The target is RNA 2',3'-cyclic phosphodiesterase from Novispirillum itersonii.

Target sequence: MLRLFLGIALPGLLRDRIATVLNGIPEARWIHPADAHITLRFIGEVPEDSAEELDGQLRVTRFPGGPLTLRGFDTFSTKRGVRALFIPVLPTPALLALHDKCETVCQQIGLPASRERYHPHVTLARFSPPATGRVEQVAAANTDWPGGTFTPSHLTLFRSHLGRSGPLYEELAAYPLSPESGQTG

Starting binder sequence: DLEDFFGDSLEDKIEYFELRLAQFIKNTKKYFAAIEAKKNGTATDEFVKIRKLFMEEALLFAKDALKRIQ

Structure prediction before any mutation:
């Protein structure tokens, strides 16, 4: 069984900028900067045969590209406290179309449809147990964190491993994204 | 996955809806703050548009969560 997802690796400059903010909250389980990514479609645990079929279909599929914009910090909280800190990614029509294409390919190989509306983001930290409102204040102070804009050249098939300090991500394969159509419009 | 923190009971679905509603309210406040910042010359039209998109996204998630309660 392989635990998989489709995503976009962040460029080195953006990873470096993210690395500078992964501190200052003692209770945070920070991601490693090298593991920072945007998930396009979570897959979960699949047999190796299904992973090979998925890879085959991804290799023959054309995926739309386009610029991605990261802006600010936000939190995901329950009544018990903050569970995650993340950078929102602007949900442009192009990004949503890329996600929808990934969804289509996954369903074509027999994976169940995603249950949830796609929420593009970059996770920075998780909190177990849930954290206090101080994390909310940190997020509010960084609501305008510039993040940046970049245009990825590939999407990536990632394998998730459970490590002692949280998940470890391995890049299994990369698939080219088409340049944004309409250079003149 | 953010929804991994919630189960499938009615109480869990209501809590998830409450979370999504709070996210919408928070993003609505950020959008109106961006409008005010633009009036004061400290934000651009593009920033206001970005905040509007985040608010609209949060509303869609709240609607989805409500539908799951039936």
């Amino acid at each position: 069984m392989l635990r998989l997802f489709l995503g976009i690796a962040l460029p080195g400059l953006l990873r470096d900028r993210i690395a500078t903010v992964l501190n200052g909250i003692p209770e945070a389980r920070w991601i490693h900067p090298a593991d920072a990514h945007i998930t396009l479609r979570f897959i979960g645990e699949v047999p190796e045969d299904s992973a090979e079929e998925l890879d085959g279909q991804l290799r023959v599929t054309r995926f739309p590209g386009g610029p991605l914009t990261l802006r600010g910090f936000d939190t995901f909280s329950t009544k018990r406290g903050v569970r995650a800190l993340f950078i929102p990614v602007l949900p442009t029509p192009a990004l949503l179309a890329l996600h929808d294409k990934c969804e289509t390919v996954c369903q074509q190989i027999g994976l169940p449809a995603s249950r949830e509306r796609y929420h593009p983001h970059v996770t920075l930290a998780r909190f177990s147990p849930p954290a206090t409102g101080r994390v909310e204040q940190v997020a509010a102070a960084n609501t305008d964190w510039p993040g940046g804009t970049f245009t990825p050249s590939h999407l990536t098939l990632f394998r998730s491993h459970l490590g002692r300090s949280g998940p470890l991500y391995e890049e299994l394969a990369a698939y080219p994204l088409s340049p944004e159509s309409g250079q003149t419009g | 996955d953010l929804e991994d923190f919630f189960g499938d009971s009615l109480e869990d679905k209501i809590e998830y809806f409450e979370l999504r509603l709070a996210q919408f309210i928070k993003n609505t406040k950020k959008y109106f703050a961006a409008i005010e910042a633009k009036k004061n010359g400290t934000a651009t039209d593009e920033f206001v548009k970005i905040r509007k998109l985040f608010m609209e996204e949060a509303l869609l998630f709240a609607k989805d969560a409500l539908k799951r309660i039936q």

All structures and binding outcomes described here were predicted by a model, not measured.

## Candidate 1: F47H and R51K

According to the structural model, F47H with R51K greatly decreased binding relative to the template, meaning the best design so far, here the starting binder. Both positions lay on the binder's second helix, where F47 had rested against target R71 and D144, and R51 had hydrogen-bonded to target T143, including its backbone. The variant could not be placed reliably, and neither swap could be blamed alone.

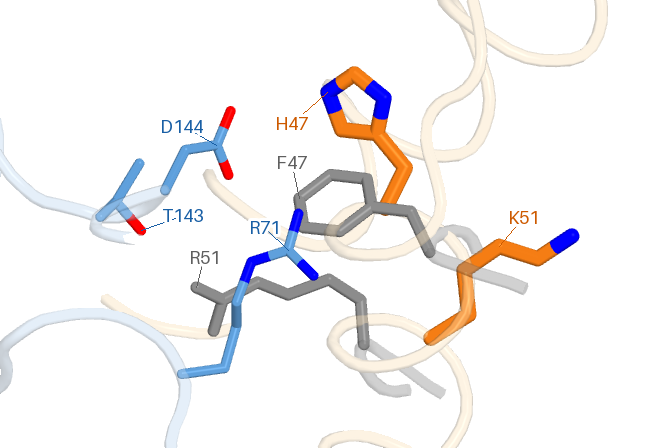
F47H and R51K laid onto the template's pose, with old side chains in gray, new ones in orange, and target R71, T143 and D144 in blue. In every panel, a dashed line is a polar contact in that particular model; a bond that most other predictions lack is treated as absent in the text.

## Candidate 2: F61Q

The F61Q variant was predicted to engage the target far less strongly than the template did. Binder F61, farther along the second helix, had lain against target R117 and H119, and with glutamine no convincing complex emerged. Arginine and histidine both offer flat faces, which probably suited an aromatic ring better than a flexible amide.

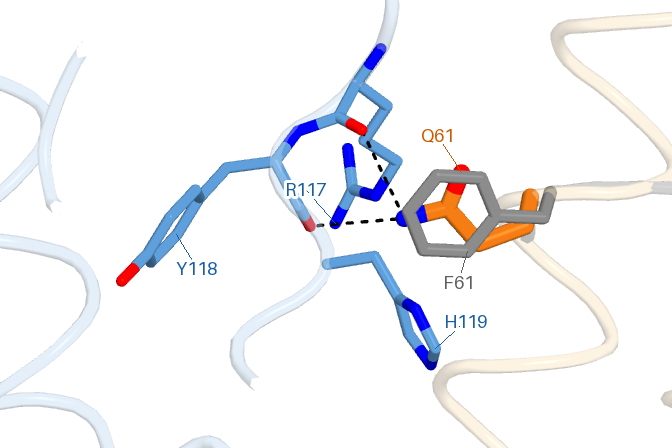
F61Q beside target R117, Y118 and H119.

## Candidate 3: F54H

Following F54H, the target was expected to be bound far worse than by the template. Binder F54, in the middle of the second helix, had covered target P88, V89, L90 and P91, whereas the histidine variant found no dependable pose. That stretch is nonpolar, so a smaller ring whose nitrogens need hydrogen-bond partners was probably a poor match.

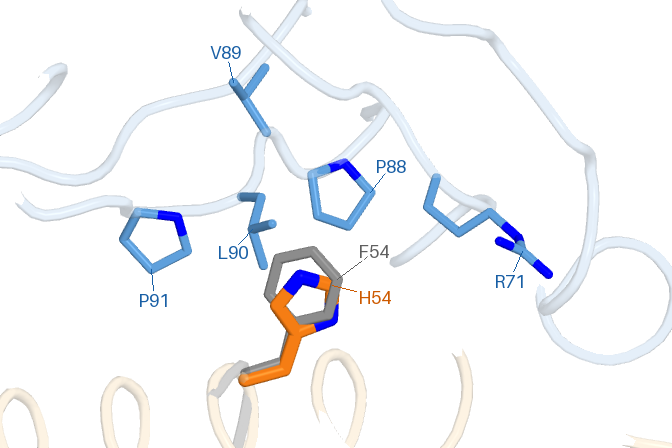
F54H overlaid on the template's pose, with target R71 and P88 through P91.

## Candidate 4: L19I

The prediction suggested that L19I might render the binder more potent than the template, and this candidate took its place. On the binder's first helix, L19 had only grazed target S77 and T78, while isoleucine settled against target F76 and T78. Branching closer to the backbone probably put its bulk within reach of that strand. In the binder's N-terminal loop, D1 gained a backbone hydrogen bond with target R126 and F5 reached target A84 and R126, though F6 left target T78.

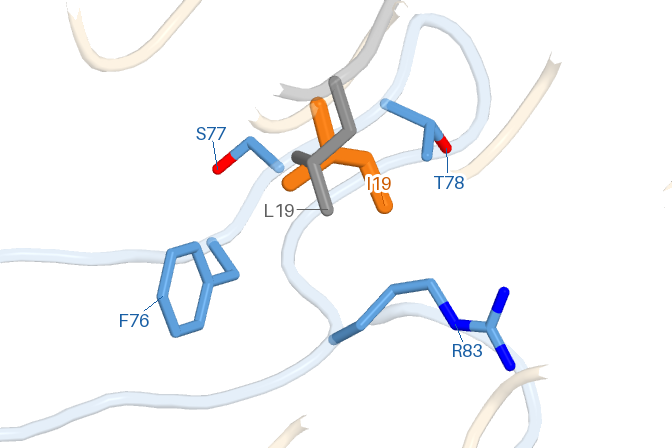
L19I with target F76, S77, T78 and R83.

## Candidate 5: F5M and R20I

In the model, F5M with R20I decreased binding. Binder F5 had touched target R83, A84 and R126; methionine kept R83 but traded the others for target F76. Binder position 20, on the first helix, met target F76 as either residue. Binder Y16 picked up target E116, while binder D1 lost its bond to target R126. Releasing R126 may have mattered, but the swaps were not separated.

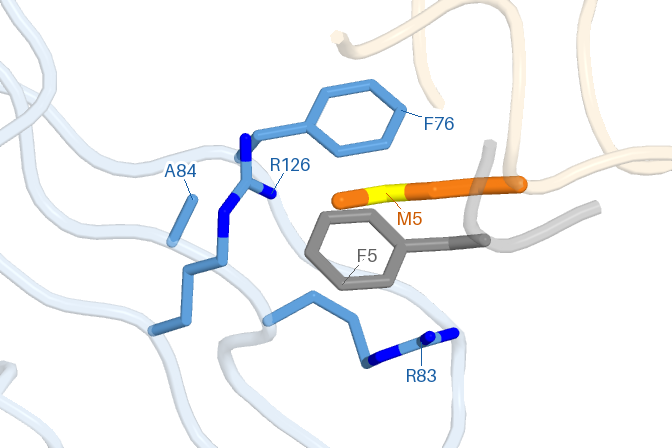
F5M among target F76, R83, A84 and R126.

## Candidate 6: K30R and F47H

The variant carrying K30R and F47H was computed to engage the target far more strongly than the template did, and both swaps were carried forward. On the first helix, binder K30 had formed a salt bridge with target D74 and a hydrogen bond with target T143. Arginine bridged target D74 and E136, bonded to the backbone of target F73 and leaned on T143, as its broad guanidinium group can serve several partners at once.

Binder H47 gave up the phenylalanine's contact with target R71 and hydrogen-bonded to target D144. Binder E18, K26 and N27 also gained polar links to target K79, E136 and D74, respectively, while the binder's loop let go of target A84 and R126. Neither swap earned sole credit, but histidine at 47, also present in candidate 1, was evidently acceptable in this setting.

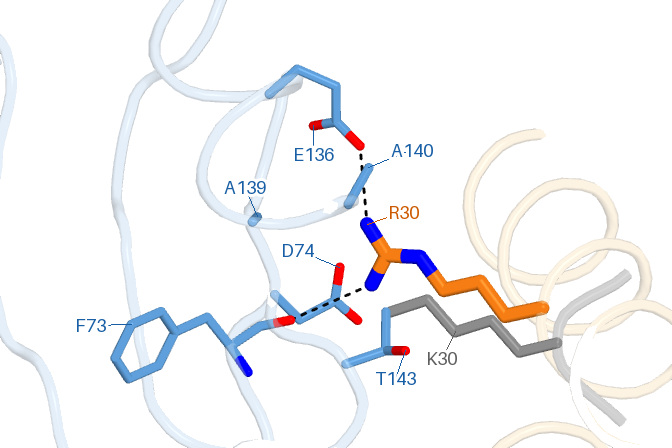
K30R with target F73, D74, E136 and T143.

## Candidate 7: E46Q and I50W

After E46Q and I50W, the target was predicted to be bound worse than by the template. On the second helix, neutralizing binder E46 removed its salt bridge to target R71. Tryptophan kept the contacts of binder I50 with target R71 and L90 and added target T69, yet the first helix lost hydrogen bonds to target D74 and T75. Either the missing charge or the added bulk could have been responsible.

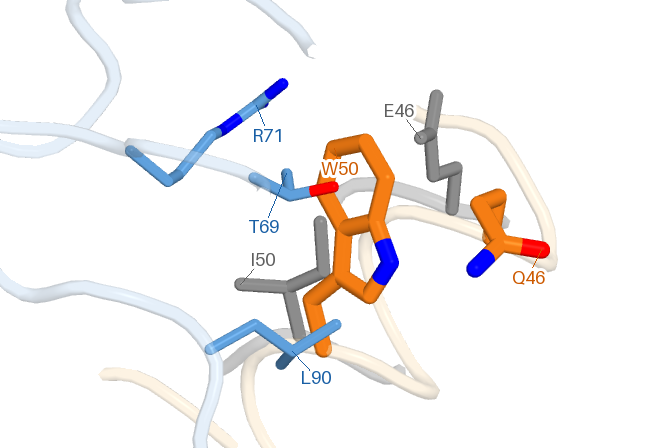
E46Q and I50W near target T69, R71 and L90.

## Candidate 8: R30K and R68K

R30K with R68K appeared, by prediction, to render the binder far less potent than the template, and left its placement uncertain. Binder R30 had tied together target F73, D74, E136 and T143, whereas binder R68, at the end of the second helix, had only brushed target R115 and E116. Losing the network at position 30 was therefore the likelier cause, consistent with candidate 6.

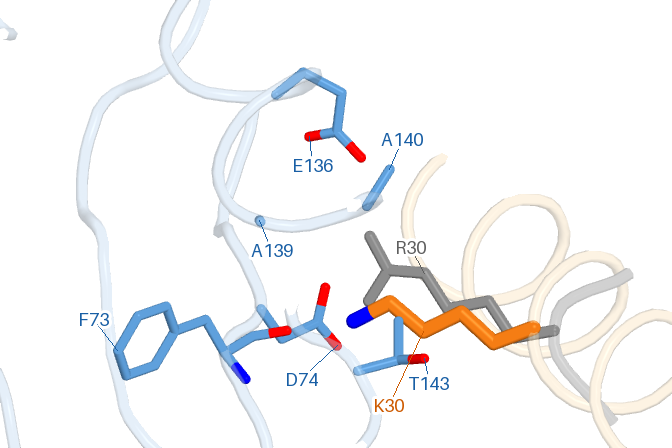
R30K superimposed on the template's pose, with target F73, D74, E136 and T143.

## Candidate 9: E3D and L60F

According to the model, E3D with L60F sharply decreased binding. In the binder's loop, E3 had rested on target E116, and the shorter aspartate put its negative charge close to that glutamate. On the second helix, binder F60 lay against target R117 as leucine had. Despite new contacts elsewhere, the first helix lost links to target D74 and E136. Charge repulsion was a plausible contributor, though the larger ring could not be cleared.

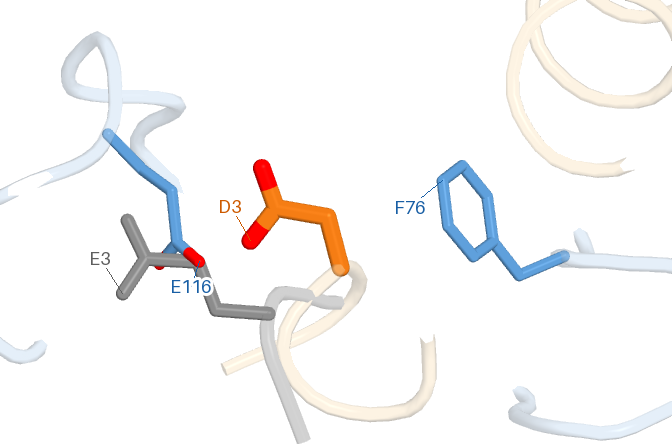
E3D near target F76 and E116, with the old binder laid onto the new pose.

## Candidate 10: K26R and F61R

The K26R and F61R variant engaged the target far less strongly in the model than the template did. On the first helix, binder K26 had bridged target D74 and E136 and bonded to both backbone and side chain of target T75. Arginine kept only D74 and the T75 backbone, and binder R30 also lost E136, perhaps through crowding. Binder R61 still touched target R117 and H119, but placed a positive charge beside an arginine. Either swap could have hurt.

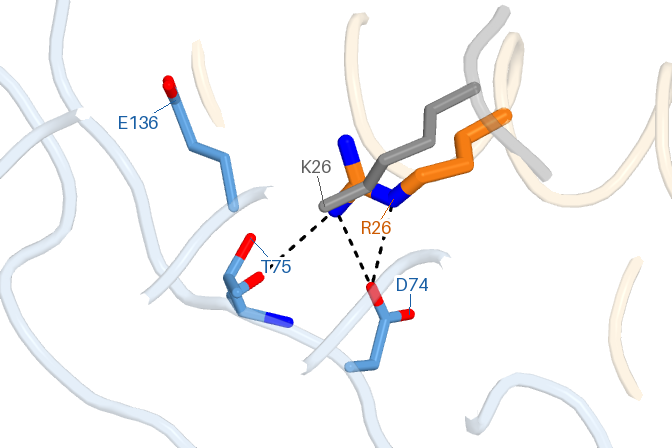
K26R facing target D74, T75 and E136.

## Candidate 11: L53I and E57T

Following L53I and E57T, the target was expected to be bound less well than by the template. On the second helix, isoleucine kept the contact of binder L53 with target L90 and extended to target P91. Binder E57 had lain along P91, which threonine scarcely reached. The shorter side chain at 57 seemed the more likely liability.

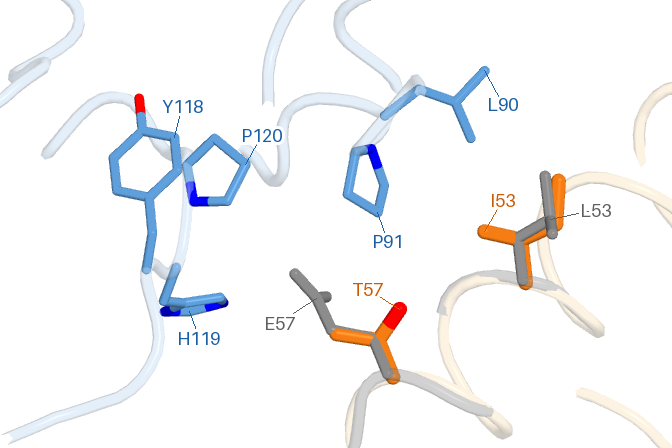
L53I and E57T with target L90, P91 and Y118 through P120.

## Candidate 12: F61Q

Tried on the current template, F61Q was predicted to render the binder less potent. This time the complex could be modelled: glutamine stayed on target R117 and bonded to the backbone of target Y118, but left target H119. The salt bridge to R117 passed from binder D64 to binder E57. The new polar contacts apparently did not repay the loss of the ring.

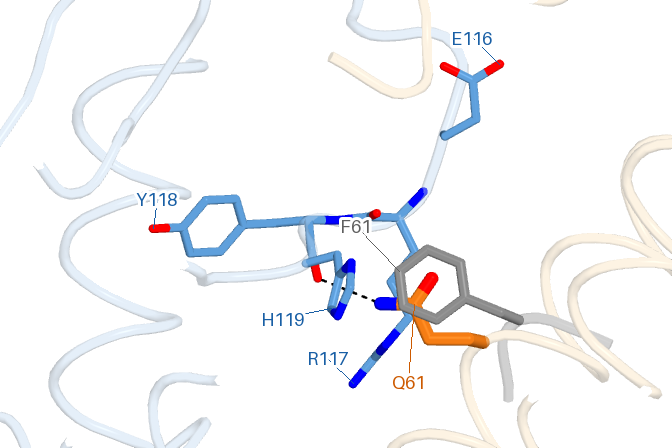
F61Q alongside target E116, R117, Y118 and H119.

## Candidate 13: E3D and D64N

The model indicated that E3D with D64N greatly decreased binding. Binder D3 again brought like charge near target E116. Late in the second helix, binder D64 had paired with target R117, which neutral asparagine hardly touched, and binder Q23 lost its bond to target D74. Both candidates containing E3D had now fared much worse, casting suspicion on it, although the broken salt bridge was also a credible cause.

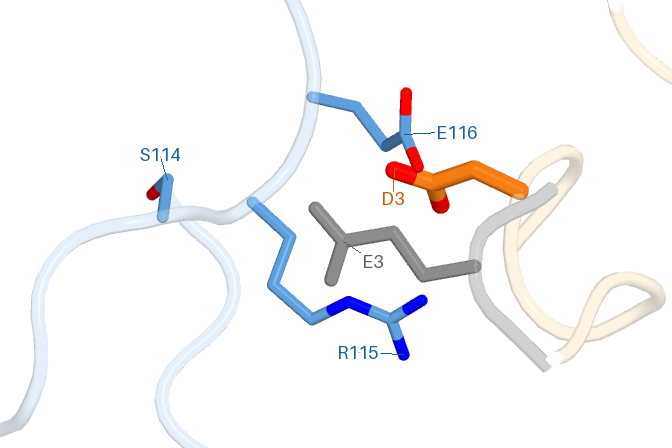
E3D beside target S114, R115 and E116.

## Candidate 14: H47Q and R68D

The H47Q and R68D variant was computed to engage the target less strongly than the template did. Glutamine did not reproduce the hydrogen bond and packing of binder H47 with target D144, perhaps because it lacked the rigid ring. Aspartate at binder position 68 lost even the arginine's glancing contact with target R115 and E116. Binder Q23 and E46 also lost their links to target D74 and R71, respectively.

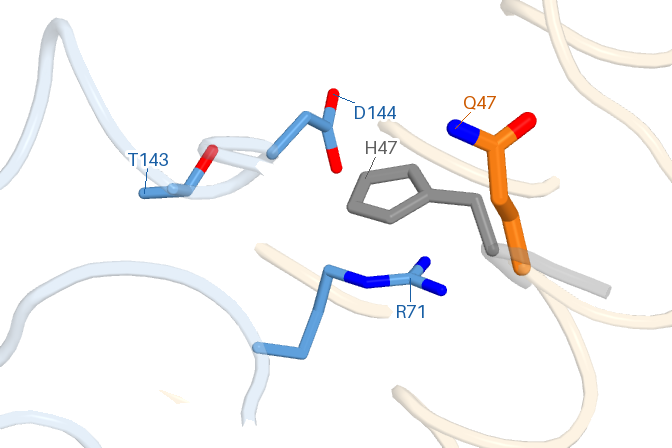
H47Q with target R71, T143 and D144.

## Candidate 15: F54A

After F54A, the target was predicted to be bound far worse than by the template. Alanine could not reach target P88 through P91, and the binder shifted, gaining contacts elsewhere while its first helix lost links to target D74, K79 and E136. Together with F54H, this suggested that a large nonpolar side chain here anchored the whole pose.

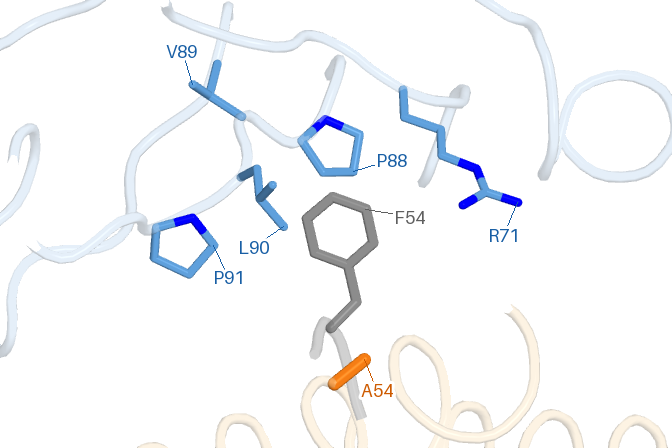
F54A opposite target R71 and P88 through P91.

## Candidate 16: F5L and R51Q

F5L with R51Q seemed to leave the modelled binder about as potent as the template, which was retained. Binder position 5 moved from target R83 to target F76, and binder position 51 only skimmed target T143 as either residue. Binder Q23, N27 and H47 lost hydrogen bonds, and the contacts did not explain why that cost so little.

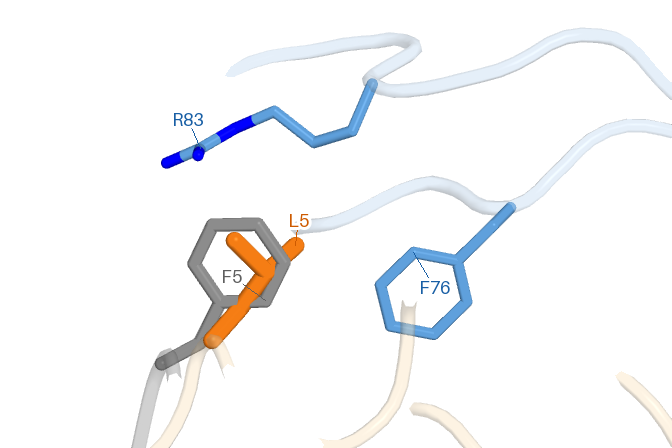
F5L near target F76 and R83.

## Candidate 17: F6A and L53I

According to the structural model, F6A with L53I increased binding, and both swaps were kept. Binder position 6, in the loop, had no lasting target contact before or after. Binder I53 again added target P91 to L90, now with binder E57 intact, and binder E3 moved off target E116. Better packing or relief from that acidic pairing might have helped, but neither swap was tested alone.

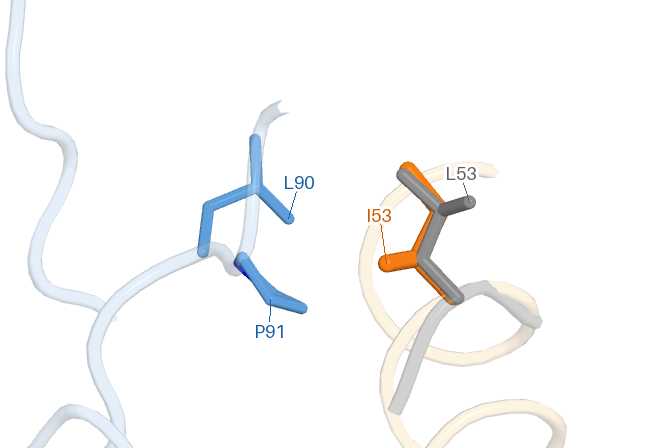
L53I against target L90 and P91.

## The final design and the target's preferences

Candidate 17 was the best overall, carrying F6A, L19I, K30R, F47H and L53I. It was predicted to bind far better than the starting design, with a confidently modelled interface.

Final binder sequence: DLEDFAGDSLEDKIEYFEIRLAQFIKNTKRYFAAIEAKKNGTATDEHVKIRKIFMEEALLFAKDALKRIQ

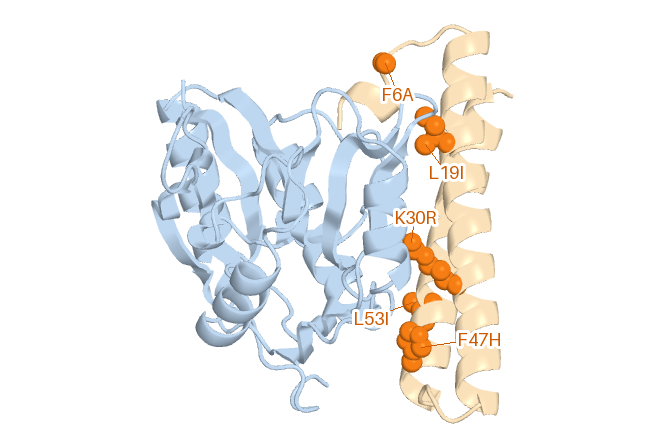
The final complex, with the target in pale blue, the binder in pale orange and side chains that differ from the start as orange spheres.

The predictions favored phenylalanine at binder position 54, over target P88 through P91, and at binder position 61, against target R117 and H119. They also favored isoleucine at binder position 19, on target F76 and T78. These preferences rested on single swaps and were the clearest.

Paired swaps suggested the rest. Around target D74, T75 and E136, the predictions favored a polar network with lysine at binder position 26 and arginine at 30, supported by binder Q23 and N27. On the second helix, they favored binder acids E46 and D64 opposite target R71 and R117, binder H47 bonded to target D144, and binder I50, I53 and the long E57 side chain along the target's L90 and P91 patch.

The changes to avoid, by these predictions, were smaller or polar residues at binder positions 54 and 61. Less certainly, they included exchanging lysine and arginine at binder positions 26 and 30, neutralizing the salt-bridging acids, and bringing a negative charge close to target E116.